# Fitting a nanobody to the helices of sigma-E

A tryptophan sits in a helix near the start of our target, the ECF RNA polymerase sigma-E factor from Myxococcota. It shares its patch of surface with phenylalanines and charged side chains, and that is the patch we are looking at.

Here is the target: MSDAQLLRAWADGDKRAGEQLFERHFEAIARFFRNKLPADTQHEDLIQQTFLGCVEARDRFRGDSSFRSFLYAIAHNQLAKHWRSRSRDRVDLKSVSAFDLDPSPSAALARDQDQHQLLLALRRIPLDSQVALELHYWEAMTAAEIGEVLGVPLGTAKTRLRRAKQLLEAELRALDGGLRVEPTGTRLDTWARELKDALFEDPT

And here is the starting nanobody: QLQLVESGGGLVQAGGSLRLSCTASGSPSLMGWFRQGPGKEREFVAYIMVRIGLTYYADSVKGRFTISRDNAKNTLYLQMNSLKSEDTAVYYCAADEEFGFKFDVWGKGTRVTVSS

Folding the sequences together gives this model.
């Protein structure tokens, strides 16, 4: 059954469809929250609220976009809601980073120094830029799908992805104290994709 | 009506191990463990999806605690290893019959005290 069929069946009371939809997408949503929340946050509530939010908002999912885009849009709303409730309101995910809001060390573990630097750099760019890059690199989402997650047109999503890569490169340079050999676009792309495997090789 | 009965709590030294049990009168969609430490709100520890065996753990217990279930006996377990003083709490077994993350059936709890 498709994700859309499972969501409809779940909303109509079929708990087995809900279990199957949750099993399919659980790791991706857990990954979404892993490096974008305060160190003391239990991710479980946000993951649950994301899936329940899909049921509540099911009438807005018309099949024009992928189910993943719809699901990540709900997860993005949960992320924004969490940070706004913690940070005295007026949090703008376009302009503040997870590090700005919580400079504590990331709970995510890295296997080597390069991966650790990439995680630190990701937390130091604006949260919407971090979302865009992680969805791009870790979930292979297109600019169009990322635009749907962020609520922006395709052209804006493409521009934000390009700027987000530039911001990430700048943060990597700042953390390494002025790299003599800068990552190229291809090397950065490969490095970011490999980080996914390092962070999530021991699923529960 | 679904009923949950916990057992296995007690006093244990830091670094030690303890196994909690929860006997259920039926087979809900989700079963899990929550805990409430002194002066704290109740917090999530772990859950298991009964039919498919998928588990999820709070970060504070991952790698130290293992949730499992014996389907033939309708019994949920929590194996707690490498216990710390901050694990001191009343541990509650809970169930969600309809898979909505509304853990609406609760046991009475079992006390775990971790001494230093």
């Amino acid at each position: 059954m498709s994700d859309a069929q499972l969501l409809r069946a779940w909303a109509d009371g079929d708990k087995r469809a809900g279990e199957q939809l949750f099993e399919r997408h659980f790791e991706a949503i857990a990954r979404f929250f892993r490096n974008k929340l305060p160190a003391d946050t239990q991710h479980e509530d946000l993951i649950q609220q994301t899936f329940l939010g899909c049921v509540e908002a099911r009438d807005r999912f018309r099949g024009d976009s992928s189910f993943r885009s719809f699901l990540y849009a709900i997860a993005h709303n949960q992320l924004a809601k969490h940070w706004r409730s913690r940070s005295r309101d007026r949090v703008d995910l376009k302009s503040v980073s997870a590090f700005d809001l919580d400079p504590s060390p990331s709970a995510a573990l890295a296997r080597d120094q390069d991966q650790h630097q990439l995680l630190l750099a990701l937390r130091r760019i604006p949260l919407d830029s971090q979302v865009a890059l992680e969805l791009h690199y870790w979930e292979a989402m297109t600019a169009a799908e990322i635009g749907e997650v962020l609520g922006v047109p395709l052209g804006t999503a493409k521009t934000r992805l390009r700027r987000a890569k530039q911001l990430l490169e700048a943060e990597l340079r700042a953390l390494d104290g002025g790299l003599r050999v800068e990552p190229t676009g291809t090397r950065l792309d490969t490095w970011a994709r490999e980080l996914k495997d390092a962070l999530f090789e021991d699923p529960t | 009506q679904l009923q949950l009965v916990e057992s296995g709590g007690g006093l244990v030294q830091a670094g030690g191990s303890l196994r909690l049990s929860c006997t259920a009168s039926g087979s809900p969609s989700l079963m899990g463990w929550f805990r409430q430490g002194p002066g704290k709100e109740r917090e999530f520890v772990a859950y298991i999806m009964v039919r498919i065996g998928l588990t999820y753990y709070a970060d504070s217990v991952k790698g130290r605690f293992t949730i499992s279930r014996d389907n033939a006996k309708n019994t949920l377990y929590l194996q707690m290893n490498s216990l710390k003083s901050e694990d001191t709490a009343v541990y509650y077994c809970a169930a969600d019959e309809e898979f909505g993350f509304k853990f609406d059936v609760w046991g009475k709890g079992t006390r775990v005290t971790v001494s230093s």

Numbering runs sequentially along each chain, with no antibody scheme. Every structure and binding effect here is a computed prediction, not a measurement. Each round mutates the best design so far, which we call the reference. Our first reference has no reliably modelled position on the target.

## Round 1: M49L

In the M49L variant, the predicted interaction with the target is strengthened. The nanobody now takes a definite position, with its Leu49 against the target's Glu19. A branched, less flexible side chain may settle there more readily than methionine. We keep it.

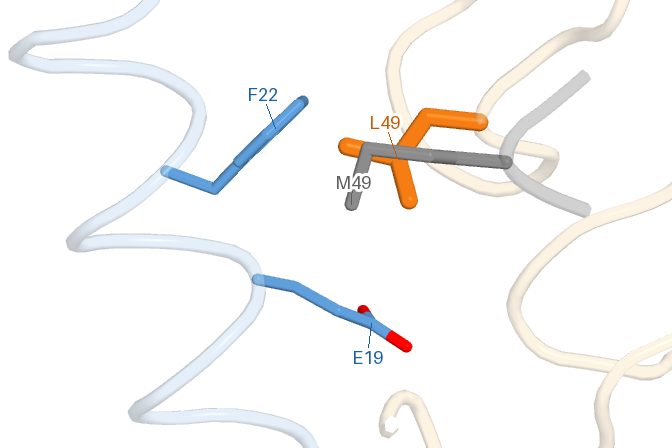
M49L, with the old side chain in gray, the new one in orange, and target Glu19 and Phe22 in blue. Here and below, any dashes link polar atoms that lie close in one sampled model; the text counts only contacts that most of the models share.

## Round 2: G100Q

In our computational screen, G100Q is predicted to strengthen binding. Glycine only grazes target Leu52, and glutamine adds just a faint contact with target Trp10. But the binder's neighbouring Phe101 now rests on that tryptophan, so the benefit may be indirect, through loop shape. The mutation stays.

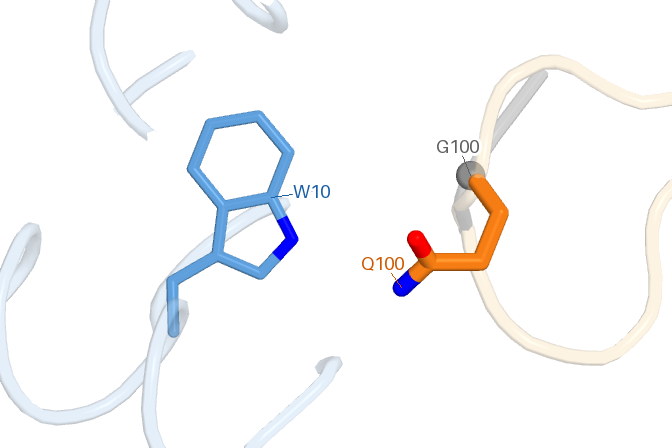
G100Q beside target Trp10.

## Round 3: Y47V/F101Y

The Y47V/F101Y variant is expected to show far weaker binding than the reference. Beforehand, binder Tyr47 leans on target Phe22, and binder Phe101 nestles among target Trp10, Phe22, Gln48 and Leu52. Afterwards, no dependable arrangement emerges. Losing a ring or pushing a hydroxyl into greasy surroundings could each be responsible, and we keep neither mutation.

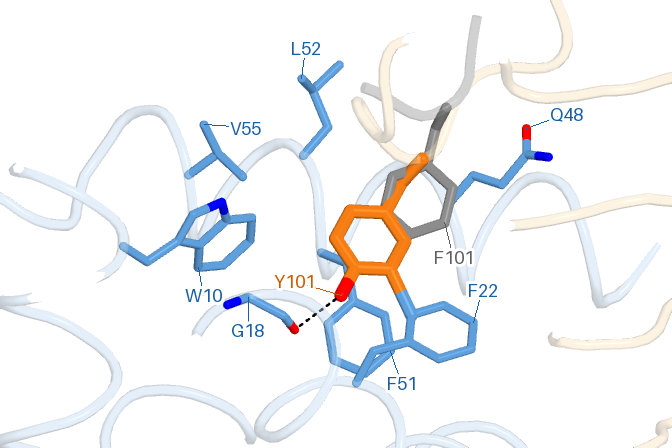
F101Y among target residues including Trp10, Phe22, Gln48 and Leu52.

## Round 4: L54F/F99L

With L54F/F99L, the modelled bond with the target is much weaker than in the reference. There, binder Leu54 meets target Glu23 and Phe26, while binder Phe99 covers target Trp10, Gly18, Glu19 and Phe22. The variant cannot be placed reliably, and this pair alone cannot tell us which mutation matters. Both are dropped.

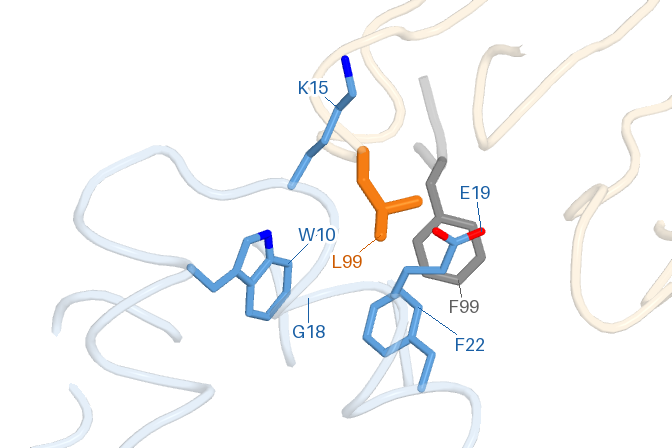
F99L with target Trp10, Lys15, Gly18, Glu19 and Phe22.

## Round 5: L49P/R51K

L49P/R51K in the binder sharply weakens predicted binding. In the reference, Leu49 touches target Glu19 and Arg51 touches target Arg16; in the variant, the whole placement becomes uncertain. Proline may distort the binder's strand, though its effect is not isolated. The reference stands.

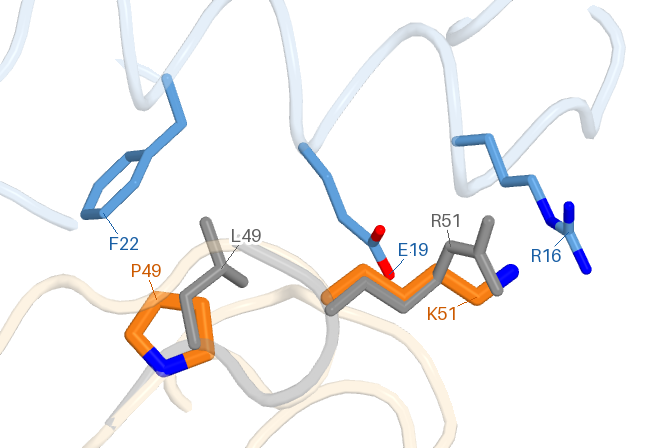
L49P/R51K laid onto the reference's pose, near target Arg16, Glu19 and Phe22.

## Round 6: F103W

In the F103W variant, the computed interaction is strengthened. Either ring merely brushes target Gln48, so the local contacts explain little. Elsewhere, binder Glu98 gains a salt bridge with target Lys15, which may contribute. We carry the tryptophan forward.

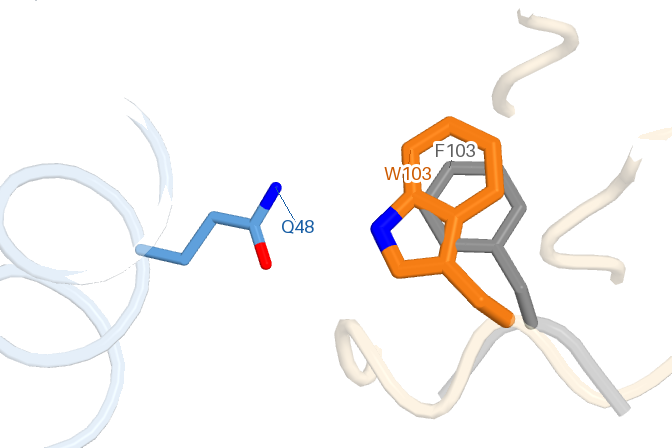
F103W beside target Gln48.

## Round 7: L49R

Our screen predicts that L49R greatly weakens binding. Leucine lies against target Glu19, so you might expect arginine to form a salt bridge. Instead, the model finds no convincing complex, perhaps because this spot needs a compact, nonpolar side chain. Leucine remains.

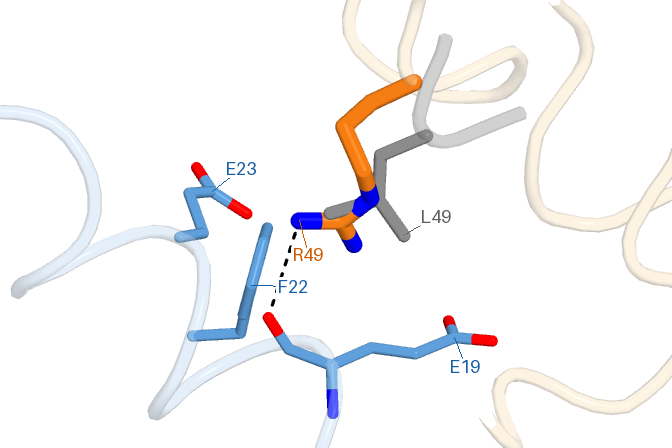
L49R with target Glu19, Phe22 and Glu23.

## Round 8: F99E

We expect the F99E variant to show far weaker binding than the reference. Binder Phe99 hydrogen-bonds through the backbone to target Trp10 and lies across target Trp10, Gly18, Glu19 and Phe22. Glutamate leaves no trustworthy placement, plausibly because it removes the ring and brings negative charge near target Glu19. We discard it.

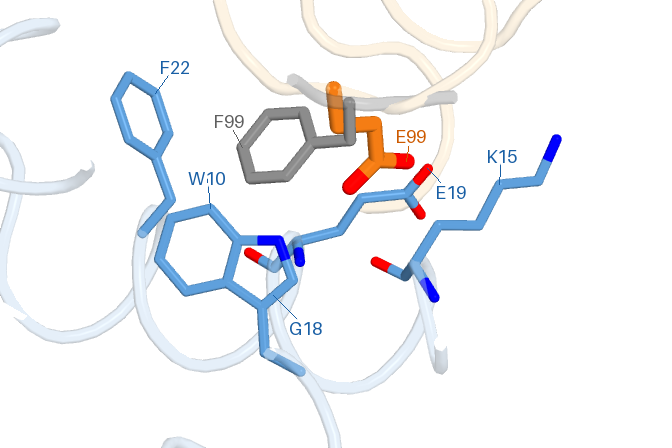
F99E laid onto the reference's pose, with target Trp10, Lys15, Gly18, Glu19 and Phe22.

## Round 9: I52S

In the I52S variant, the modelled bond with the target is stronger than in the reference. Isoleucine presses against target Glu19 and Glu23, whereas serine scarcely reaches the latter. Less contact is no obvious advantage, though serine may leave those carboxylates better hydrated. It joins the reference.

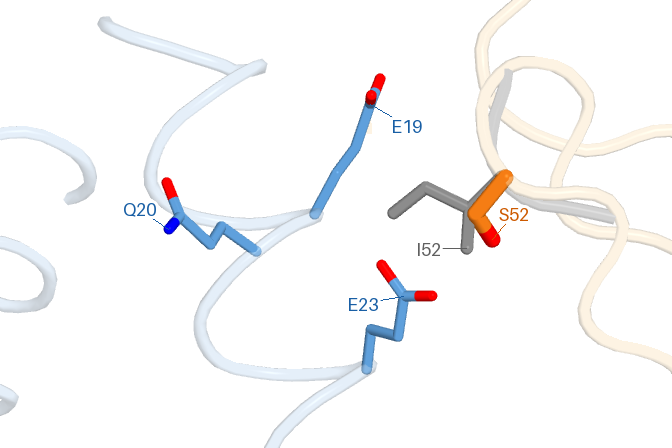
I52S with target Glu19, Gln20 and Glu23.

## Round 10: F99E

F99E, now in the binder carrying Ser52, severely weakens predicted binding. Phenylalanine has the same contacts as before, from target Trp10 to Phe22, and glutamate again leaves the complex unresolved. The serine evidently does not compensate, so phenylalanine stays.

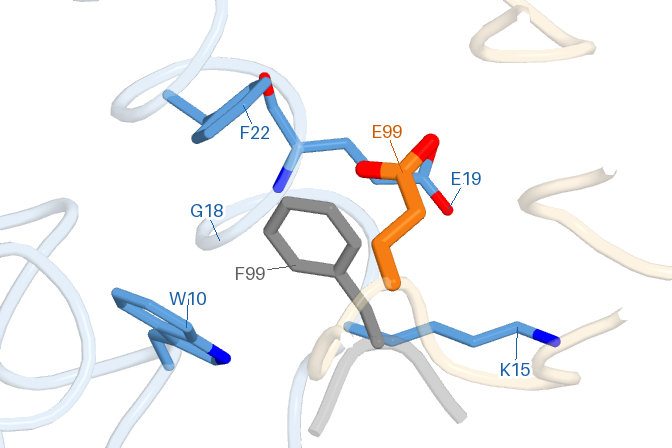
F99E overlaid on the reference's pose, beside target Trp10, Lys15, Gly18, Glu19 and Phe22.

## Round 11: F99W

In the F99W variant, the predicted interaction is greatly weakened. Tryptophan retains phenylalanine's packing partners, reaches target Lys15 and hydrogen-bonds to the backbone of target Gly18. But the backbone bond to target Trp10 disappears, and binder Ser29 and Leu49 both let go of target Glu19, the leucine moving to target Phe22. The larger ring seems to displace its neighbours, and we leave it behind.

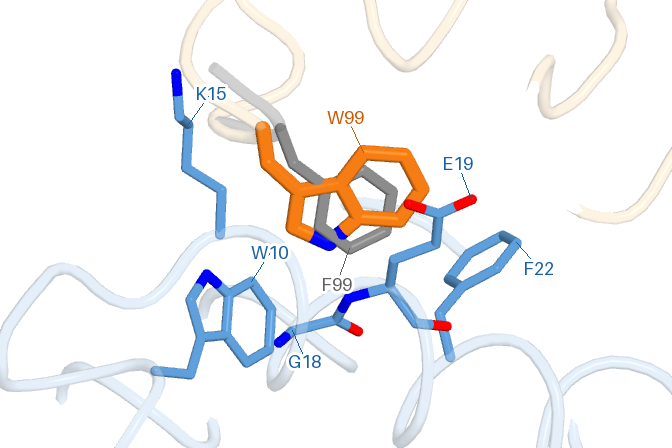
F99W with target Trp10, Lys15, Gly18, Glu19 and Phe22.

## Round 12: R51Q/S52Y

In our screen, R51Q/S52Y is predicted to leave binding about unchanged. Binder Gln51 removes a positive charge beside target Arg16, and binder Tyr52 spreads over target Glu19, Gln20 and Glu23. Meanwhile, binder Leu54 shifts from target Glu23 to Phe22, and binder Asp59 loses its salt bridge to target Arg34. Gains and losses may cancel; the reference holds.

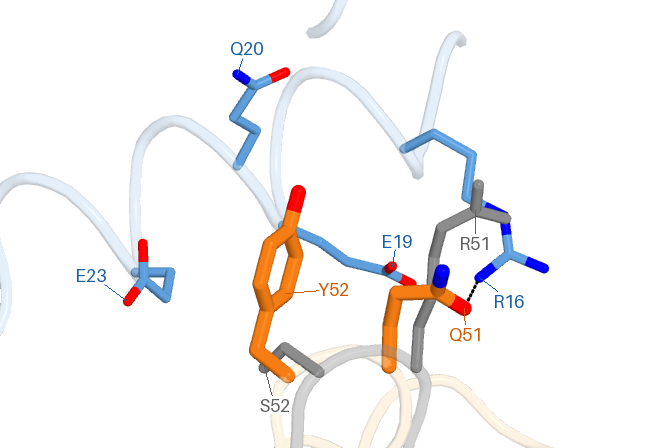
R51Q/S52Y with target Arg16, Glu19, Gln20 and Glu23.

## Round 13: Y47N/L54W

The Y47N/L54W variant is predicted to show stronger binding than the reference. Binder position 47 gives up target Phe22 and only skims target Glu44 and Gln48. Binder Trp54 takes up Phe22 while retaining leucine's target partners, Glu23 and Phe26.

Binder Tyr56 also trades target Glu44 and Ile47 for Phe22 and a hydrogen bond to Gln48, and binder Arg51 gains a salt bridge with target Glu19. Better aromatic packing is a plausible reason, but neither mutation can take sole credit. Both go forward.

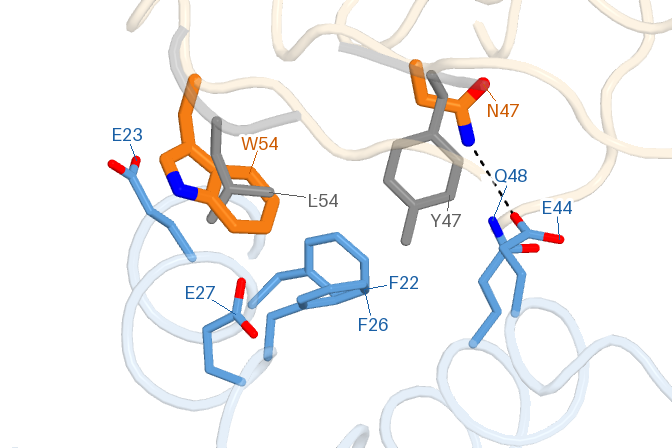
Y47N/L54W with target Phe22, Glu23, Phe26, Glu27, Glu44 and Gln48.

## Round 14: E97Y

With E97Y, the computed bond with the target is about as strong as in the reference. A glancing contact with target Lys15 becomes a backbone hydrogen bond, which suggests little role for the side chain itself. We stay with glutamate.

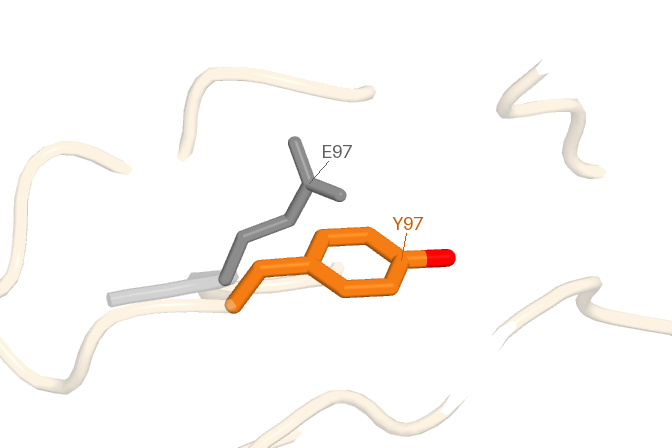
E97Y, with no target residue close enough to draw.

## Round 15: R51D

R51D in the binder leaves predicted binding essentially as is. Arginine pairs with target Glu19 while sitting near the like charge of target Arg16. Aspartate reverses this, pairing with Arg16 while facing Glu19. Each apparently buys an attraction at the price of a repulsion, and arginine remains.

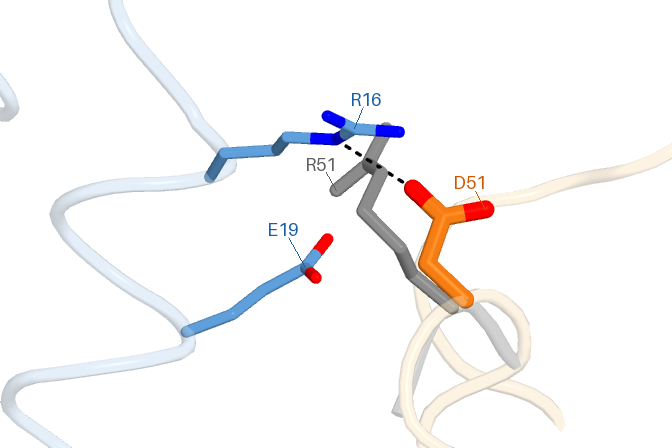
R51D with target Arg16 and Glu19.

## Round 16: S52H

In the S52H variant, the modelled interaction is weakened substantially. Histidine preserves serine's hydrogen bond to target Glu23 and adds contact with target Glu19. However, binder Tyr56 loses target Phe22 and Gln48, and binder Glu98 loses its bridge to target Lys15. Those losses may explain more than size does, since tyrosine is tolerated here in round 12's pair. We keep serine.

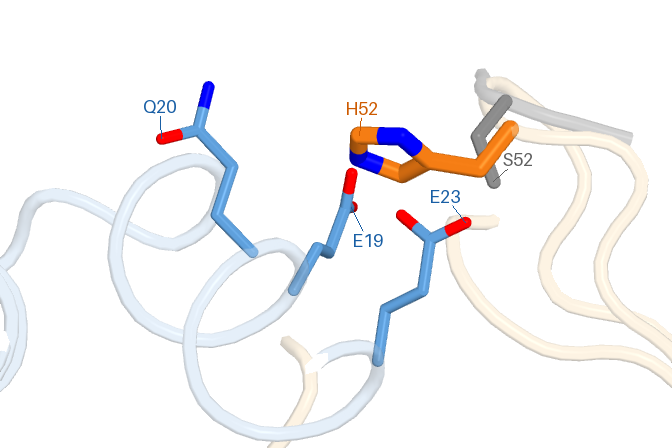
S52H with target Glu19, Gln20 and Glu23.

## Round 17: R51Q

Our screen predicts that R51Q alone leaves binding roughly unchanged. Glutamine hydrogen-bonds to target Arg16 and removes the repulsion there, but forfeits the salt bridge with target Glu19. It looks like an even exchange, and the reference stands.

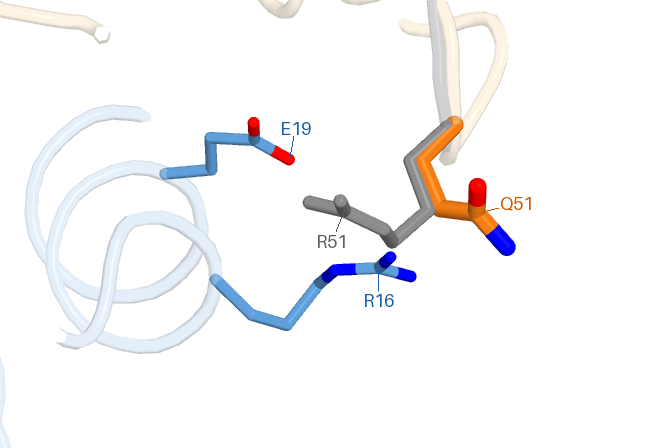
R51Q with target Arg16 and Glu19.

## Round 18: F99L

The F99L variant is expected to show weaker binding than the reference. Leucine holds target Trp10, Gly18 and Glu19 but misses Phe22. Binder Leu30 and Leu49 pick up that ring, yet binder Tyr56 loses it, and binder Tyr56 and Phe101 both lose target Gln48. Hydrophobicity alone seems insufficient, so phenylalanine stays.

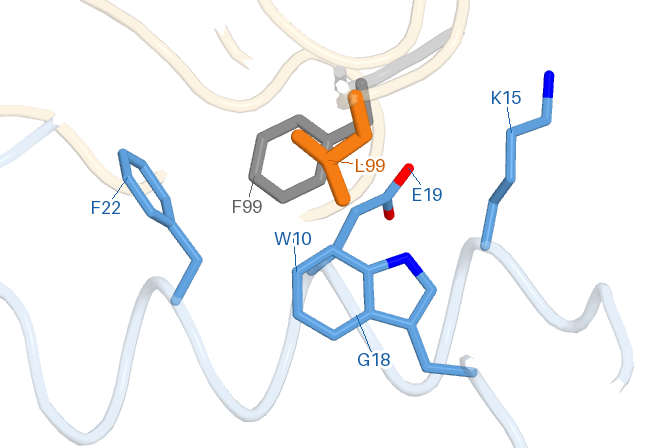
F99L beside target Trp10, Lys15, Gly18, Glu19 and Phe22.

## What this target wants

The best design overall comes from round 13 and carries Y47N/M49L/I52S/L54W/G100Q/F103W. Its predicted binding is far stronger than the starting nanobody's, and its interface is modelled with confidence.

Here is its sequence: QLQLVESGGGLVQAGGSLRLSCTASGSPSLMGWFRQGPGKEREFVANILVRSGWTYYADSVKGRFTISRDNAKNTLYLQMNSLKSEDTAVYYCAADEEFQFKWDVWGKGTRVTVSS

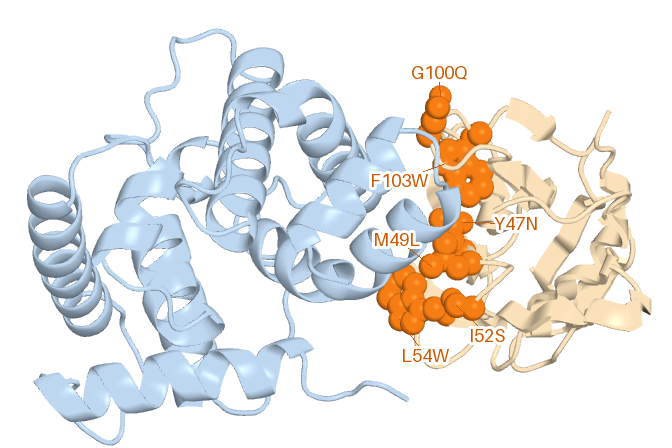
The final complex, with the target pale blue, the binder pale orange and side chains that differ from the start as orange spheres.

The predictions favor an aromatic core gathered around target Phe22. Binder Phe99 and Phe101 cover the side toward target Trp10, while binder Trp54 and Tyr56 cover the side toward target Phe26. Binder position 99 prefers phenylalanine to the smaller, larger and charged alternatives tried. The evidence for binder Trp54 comes only together with Asn47.

Around that core, they favor a binder with Leu49 against target Glu19, Ser52 hydrogen-bonded to target Glu23, Gln100 in the loop, and Trp103, which in the final model hydrogen-bonds to target Gln48. Binder Asp59 and Glu98 add salt bridges to target Arg34 and Lys15, respectively. Binder position 51 accepts arginine, aspartate or glutamine, and position 97 accepts glutamate or tyrosine.

The predictions argue against replacing the binder's Phe99, against arginine at 49 or histidine at 52, and against the pairs Y47V/F101Y and L49P/R51K. They also suggest that whenever a mutation gains contacts, you should check what the rest of the interface gives up.